# Minibinder variants against an Actinomycetes XRE-family regulator

The target was a transcriptional regulator with an XRE-family HTH domain, from Actinomycetes.

Target sequence: MARRALVRSGSDFGVAVAEARAIRGLTQAATAELAGVERTYLARIEAGATTLLLDRILRILRRLGAEVIVLLPEEDHDPRP

Starting binder sequence: MLEEGARLLEREQRAILRPFEGVSRPAVVVSGNRLYVFLEDLSEAERRRRVREADASEAVIIPVGESQ

Computed backbone of the complex, before any changes:
Amino acid sequence: MARRALVRSGSDFGVAVAEARAIRGLTQAATAELAGVERTYLARIEAGATTLLLDRILRILRRLGAEVIVLLPEEDHDPRP
Amino acid sequence: MLEEGARLLEREQRAILRPFEGVSRPAVVVSGNRLYVFLEDLSEAERRRRVREADASEAVIIPVGESQ
Repeated sequence: MARRALVRSGSDFGVAVAEARAIRGLTQAATAELAGVERTYLARIEAGATTLLLDRILRILRRLGAEVIVLLPEEDHDPRP
Repeated sequence: MLEEGARLLEREQRAILRPFEGVSRPAVVVSGNRLYVFLEDLSEAERRRRVREADASEAVIIPVGESQ
């Protein structure tokens, strides 16, 4: 079952990133290694320390009446036959 | 417009979250007044299917991080 996350801020976005990573069974360290960044960088993103540009984009979209919704990965199982 | 905002959001998402991007394009789908963001590499058909399900269900959208 896919979960939906309303994202209105960098904080919401960071939590959505953490959830998506966890659903895929990845640790922060594994994800950071794949991306070639430090684990502390990824940890800050997940804690909501995203770019000011992202926060501005989300704020503008919300003021335009838009909802930004992260569709998280489906549960960990193969597609049905 | 929402389309322009979606492209900007997708670009910023990719700059921050490269590890979650395979060859996925696009990662943001506009449907009505909603911008659906995907954090996994899915085909266009799969993204459309999930958007249709989300639009049709009107299921509860919860802030990430609430534990219920």

All structures and binding outcomes described here were predicted by computation, and none was measured in an experiment.

## Pro19Arg

The calculation was indifferent to Pro19Arg, so the starting binder remained the working design. Pro19, in a binder loop, only grazed target Ala35, and arginine found no lasting partner. The proline appeared to contribute little in this pose, which may explain why so different a side chain was tolerated.

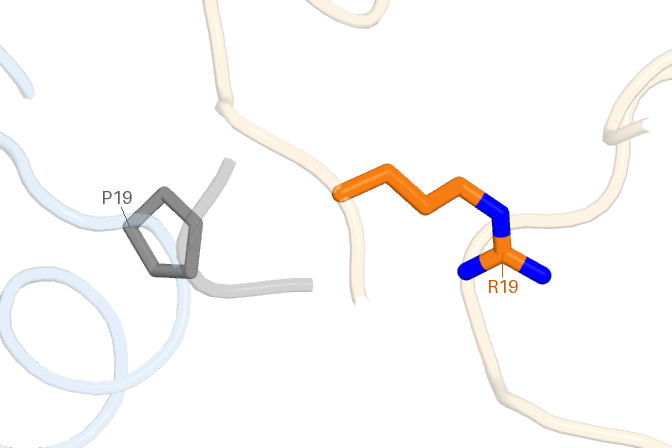
Pro19Arg is overlaid on the earlier binder, with the old side chain gray and the new one orange; target residues, blue in close-ups, are too distant to appear. In every panel, a dashed line is a polar contact in that particular model; the description keeps to bonds found in a majority of the models.

## Ile16Met

Ile16Met was neither favored nor disfavored, and it was not kept. In the binder's first helix, Ile16 rested against target Ile45, Thr50 and Leu54. Methionine retained Thr50 and Leu54, exchanged Ile45 for Phe13, and made a backbone hydrogen bond to target Tyr41. This looked like an even trade between two hydrophobic side chains on a largely nonpolar surface.

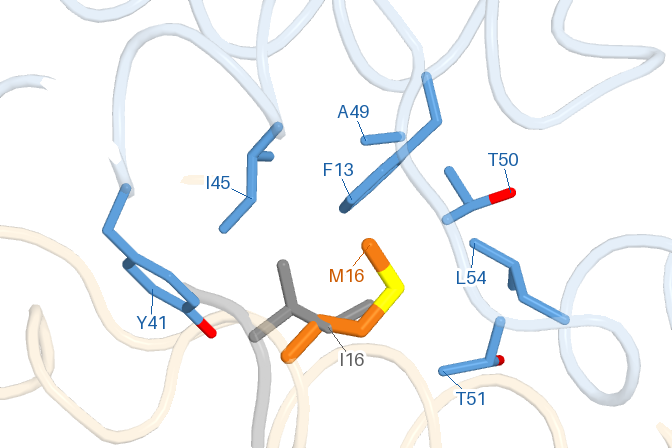
Ile16Met is shown among target Phe13, Tyr41, Ile45, Thr50 and Leu54.

## Ala15Arg and Val64Ala

The mutant combining Ala15Arg and Val64Ala was favored by the calculation and became the working design. In the first helix, Ala15 had no stable contact, and arginine merely brushed target Thr51. In the binder's tail, Val64 had leaned on target Ala5 and Val15. Alanine kept Val15 and formed a backbone-to-backbone hydrogen bond with target Leu6. The smaller side chain may have let the main chains approach, although neither swap was tested alone.

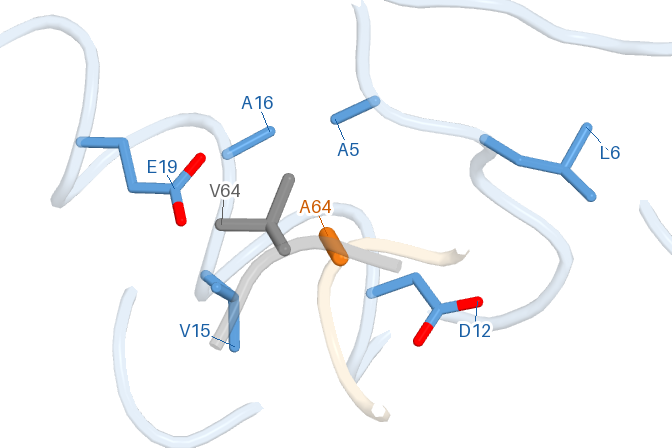
Val64Ala is shown with target Ala5, Leu6, Asp12 and Val15.

## Asp41Pro

The calculation favored Asp41Pro, and the swap was carried forward. Asp41, in the loop after the binder's second strand, had no persistent target contact, and proline only skimmed target Arg24. Its binder neighbor Glu40 settled against Arg24, while binder Glu12 lost a hydrogen bond to target Thr51. Because proline restricts the backbone, the benefit may have come from shaping the loop more than from direct contact.

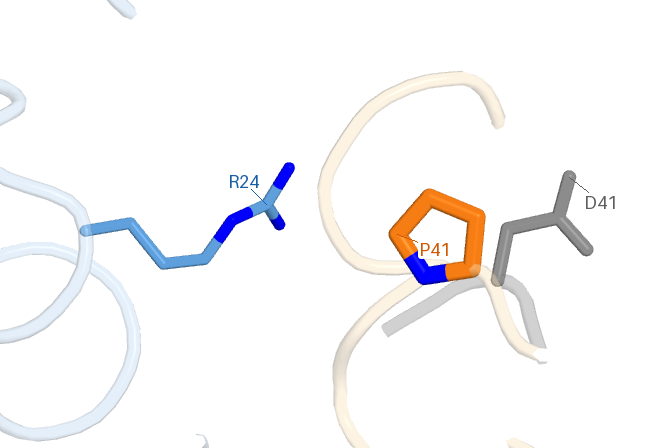
Asp41Pro is shown beside target Arg24.

## Phe20Gln and Val37Arg

Together, Phe20Gln and Val37Arg were strongly disfavored, leaving the working design unchanged. Binder Phe20 had reached from a loop into a patch formed by target Thr31, Ala35, Val37, Tyr41 and Leu42. The binder's own Val37, in its second strand, had paired with the backbone of target Ile69 and Leu71 while touching Val70.

The mutant could not be placed reliably on the target, so its contacts were unknown. Putting polar or charged groups at two mostly nonpolar sites was a plausible cause, but the cost could not be divided between them.

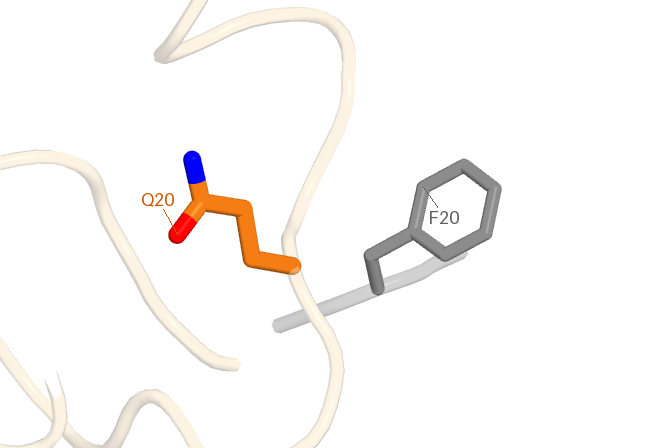
Phe20Gln is overlaid on the earlier binder, with no target residue near enough to draw.

## Pro19Tyr and Phe38Ile

The Pro19Tyr and Phe38Ile mutant was heavily disfavored and was set aside. In the working design, binder Pro19 had come to lie against target Val37 and Tyr41. Tyrosine made only glancing contact with target Ala35, and neighboring binder Phe20 lost target Thr31 and Val37. On the binder strand, Ile38 met target Leu71 as phenylalanine had.

The contacts pointed toward a disturbed loop. However, arginine had been tolerated at position 19 in the starting binder, and a cost from Phe38Ile could not be excluded.

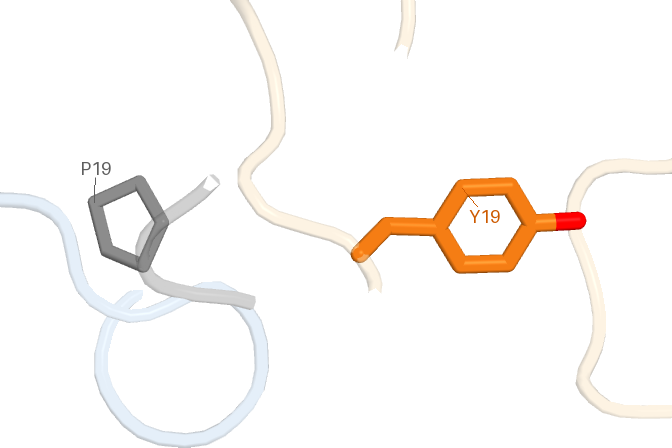
Pro19Tyr is superimposed on the earlier binder, with no target residue within drawing distance.

## Ala59Glu and Val60Pro

Pairing Ala59Glu with Val60Pro made no appreciable difference to the calculation, and neither was adopted. Binder loop position 59 hydrogen-bonded to target Arg4 through its backbone with either side chain, and position 60 stayed at the fringe of the same arginine. Binder Gly65 gained a backbone hydrogen bond to target Asp12 without evident benefit.

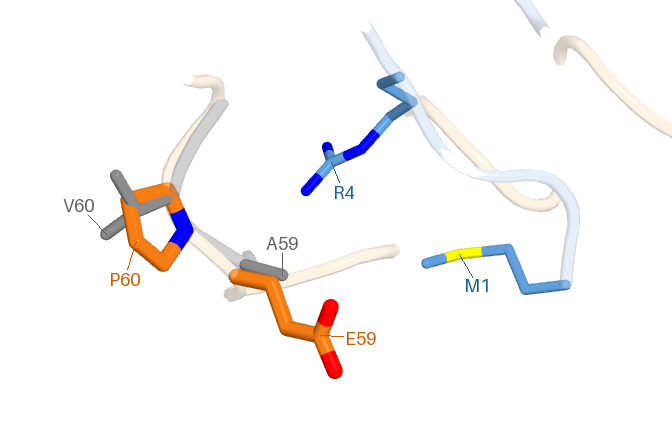
Ala59Glu and Val60Pro are shown near target Met1 and Arg4.

## Leu35Phe and Arg50Phe

Leu35Phe with Arg50Phe was disfavored by the calculation, so the working design stood. On the binder strand, Phe35 preserved leucine's contacts with target Leu61 and Val68 and its backbone bonds to Glu67 and Ile69, and also reached Ala66. In the second helix, position 50 moved from target Glu74 to Ala2 and Pro73, while binder Glu40 lost Pro73. The ring at 35 may have fitted less comfortably, or removing a positive charge near Glu74 may have hurt; the pair did not distinguish these explanations.

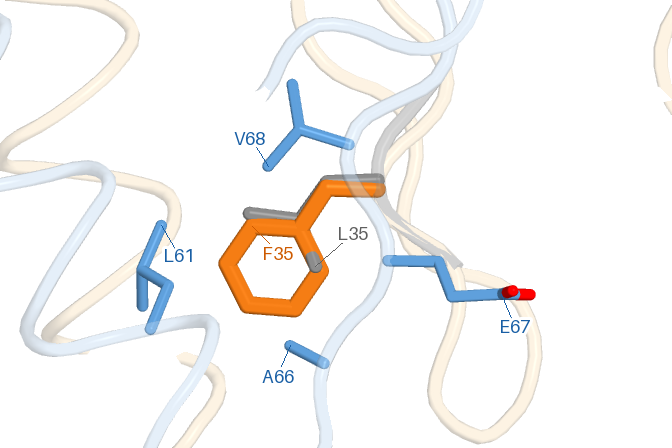
Leu35Phe is shown against target Leu61, Ala66, Glu67 and Val68.

## Val23Ile

Val23Ile came out about level with the working design and was not retained. This binder loop residue kept its backbone hydrogen bond to target Arg24, and the longer side chain reached target Leu34. The added nonpolar contact was apparently too minor to matter.

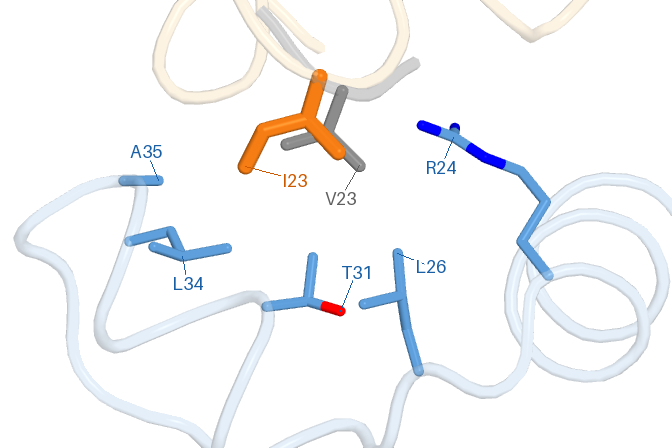
Val23Ile is shown with target Arg24, Leu26, Thr31, Leu34 and Ala35.

## Ile16Pro

The calculation strongly disfavored Ile16Pro, and it was dropped. Isoleucine had covered target Ile45 and Leu54, whereas proline touched target Tyr41 and Thr51, with a backbone hydrogen bond to Tyr41. Losses spread along the binder helix: Leu9 left target Leu61, and Leu17 left target Phe13 and Ile45. Proline lacks the amide hydrogen that a helix relies on. Since methionine had been tolerated here, helix distortion and reduced hydrophobic reach were likelier causes than a strict need for isoleucine.

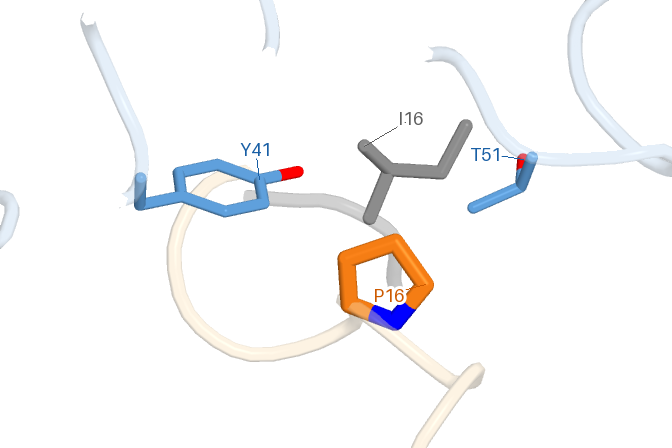
Ile16Pro is overlaid on the earlier binder beside target Tyr41 and Thr51.

## Leu8Val and Leu39Met

Combining Leu8Val and Leu39Met gave a sharply disfavored mutant, which was not carried forward. In the first helix, Val8 sat more firmly against target Ile57 than leucine had. Just beyond the binder strand, Met39 touched the same target residues as Leu39: Phe13, Ala16, Val17, Ala20 and Val70.

These local contacts did not explain the large penalty. Elsewhere, binder Glu12 shifted from target Ile57 to Thr51, and binder Leu17 and Pro19 lost target Ile45 and Tyr41, respectively. Either swap might have altered how the helix was seated.

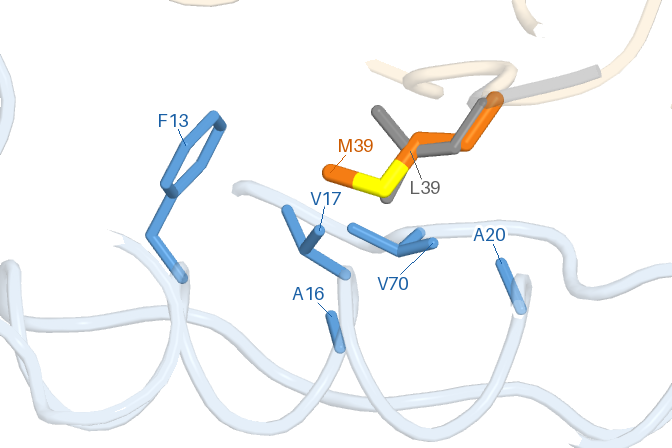
Leu39Met is shown among target Phe13, Ala16, Val17, Ala20 and Val70.

## Glu40Gly and Ile62Arg

The calculation disfavored Glu40Gly with Ile62Arg, and both were discarded. Binder Glu40 had lain against target Arg24 and Pro73, but glycine kept only a faint contact with Arg24. In the tail, Arg62 maintained the backbone pairing with target Leu6. New contacts from binder Arg50 to target Leu71 and Leu72 did not compensate. A looser loop, or added positive charge beside the target's arginine-rich N-terminus, could have been responsible.

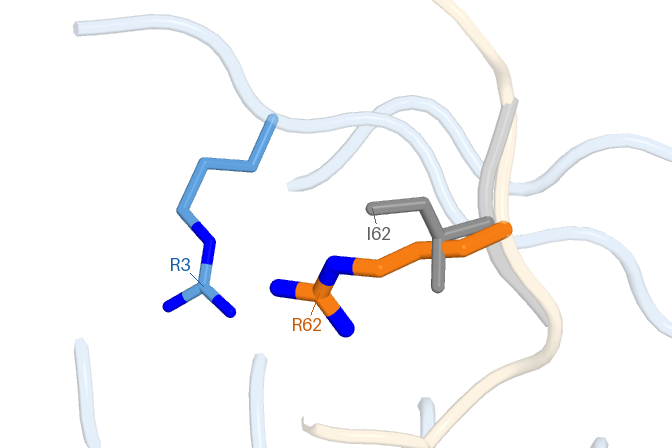
Ile62Arg is shown next to target Arg3.

## Phe20Asn

On its own, Phe20Asn was disfavored, so phenylalanine stayed. Asparagine held none of the ring's contacts with target Thr31, Ala35, Val37, Tyr41 and Leu42. Binder Pro19 also came away from target Val37 and Tyr41, although binder Arg18 picked up the valine. This single swap suggested that a large nonpolar side chain anchored the loop, consistent with the earlier mutant containing Phe20Gln.

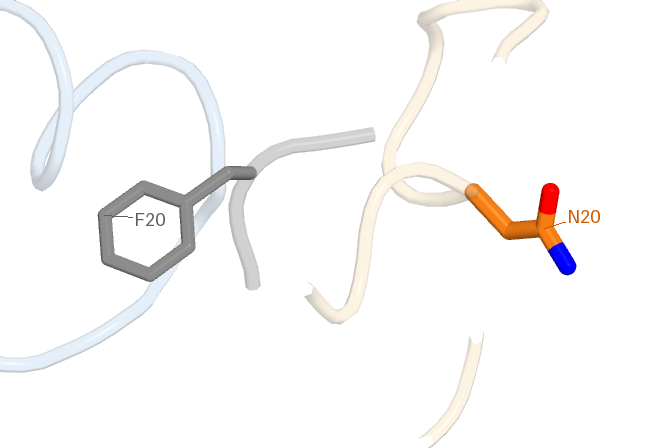
Phe20Asn is laid over the earlier binder, with no target residue close enough to appear.

## Asn33Gly

Asn33Gly was disfavored by the calculation and was left out. Just before the binder's second strand, Asn33 had used its side chain to hydrogen-bond to the backbone of target Gly65. Glycine lost that bond while preserving the main-chain pairing with target Glu67, and binder Leu39 lost target Phe13. The missing bond and extra flexibility probably loosened the entry to the strand.

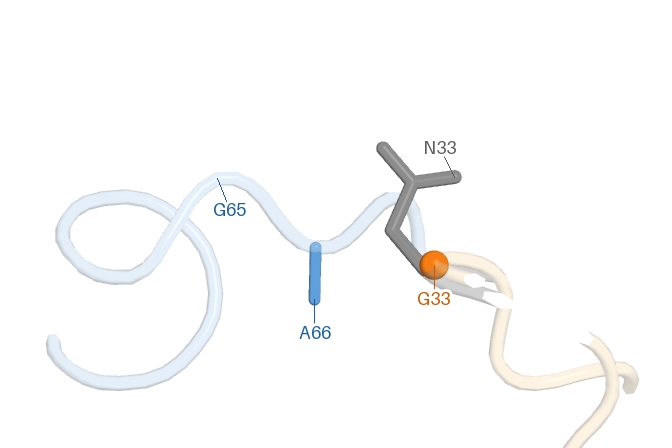
Asn33Gly is shown alongside target Gly65 and Ala66.

## Glu53Arg and Ser67Leu

The calculation favored Glu53Arg with Ser67Leu, making this mutant the working design. Glu53, in the binder's second helix, had placed a negative charge near target Glu74. Arginine removed that pairing of like charges without forming a stable contact itself. In the tail, Ser67 had been unengaged, whereas leucine lay against Val15 and Glu19 on a target helix. Binder Ile62 also gained a backbone bond to target Arg4. Reduced repulsion and new packing were both plausible contributors, but their effects were not separated.

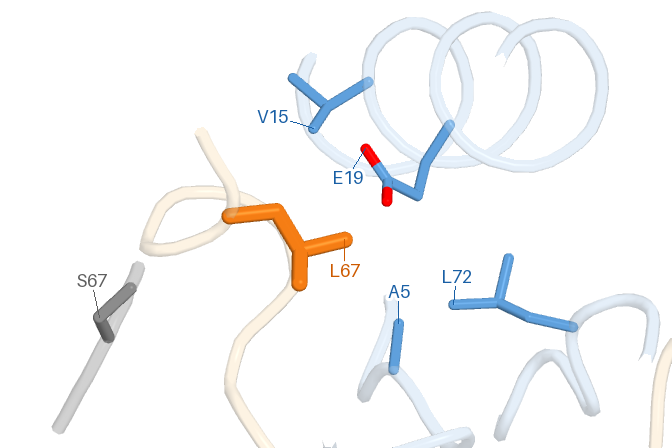
Ser67Leu is overlaid on the earlier binder near target Ala5, Val15, Glu19 and Leu72.

## Leu9Ala

Leu9Ala was disfavored by a wide margin, and leucine was retained. From the first helix, Leu9 had spanned target Ile57, Leu61 and Val68, while alanine reached only Leu61. Binder Gln13, Ile16 and Leu17 also lost target Phe13, Ile45 and Val17, respectively. Shortening the side chain likely left a hydrophobic gap and unsettled the helix.

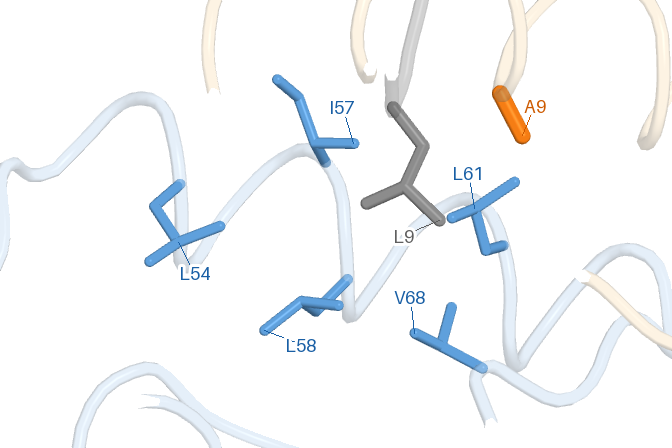
Leu9Ala is shown with target Leu54, Ile57, Leu58, Leu61 and Val68.

## Val23Lys and Ile62Lys

The Val23Lys and Ile62Lys mutant was strongly disfavored and did not replace the working design. Binder Val23 had touched target Leu34 and made a backbone hydrogen bond to target Arg24, and lysine did neither. Lys62 kept its backbone pairing with target Leu6 but lost that with Arg4, while binder Leu67 slipped off target Val15. Both swaps put positive charge near target arginines, so repulsion was a reasonable inference, though it could not be assigned to either site.

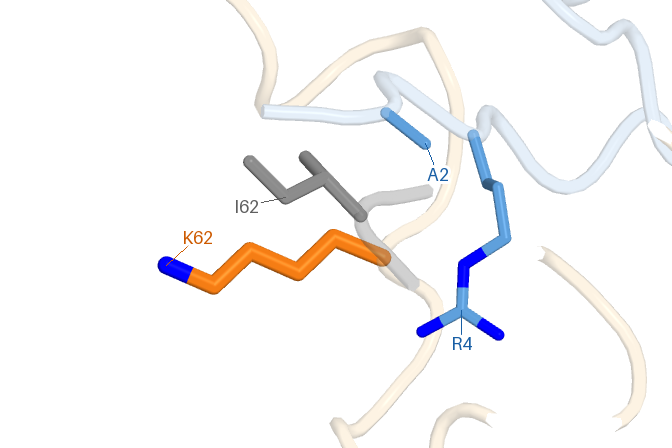
Ile62Lys is shown near target Ala2 and Arg4.

## The final design and what the target wants

The best design carried Ala15Arg, Asp41Pro, Glu53Arg, Val64Ala and Ser67Leu. The calculation strongly favored it over the starting binder, and its interface was predicted with confidence.

Final binder sequence: MLEEGARLLEREQRRILRPFEGVSRPAVVVSGNRLYVFLEPLSEAERRRRVRRADASEAVIIPAGELQ

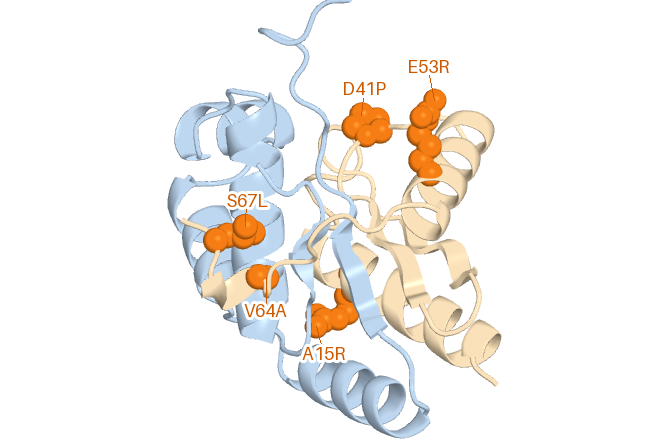
The whole final complex is shown with the target pale blue, the binder pale orange and the side chains that differ from the start as orange spheres.

The predictions favored an intact first helix with substantial hydrophobic side chains: leucine at binder position 9 against target Ile57, Leu61 and Val68, and isoleucine or methionine at 16 against target Leu54. In the following loop they favored phenylalanine at 20, on the patch around target Tyr41. Binder residues 33 to 37 paired with the target strand from Glu67 to Leu71, with asparagine preferred over glycine at 33, and aliphatic side chains at 35, 37 and 39 supplied the packing.

At the edges, the calculation favored proline at binder position 41. On the evidence of paired swaps, it also favored a small residue at 64, leucine at 67, and arginine over glutamate at 53, near target Glu74.

The clearest things to avoid were alanine at 9, proline at 16, a small polar residue at 20 and glycine at 33. Paired swaps argued less directly against positive charge at 23, 37 and 62, aromatic rings at 19, 35 and 50, and glycine at 40. Even hydrophobic replacements at 8, 38 and 39 appeared in strongly disfavored mutants, so keeping a residue's contacts did not ensure that predicted binding was preserved.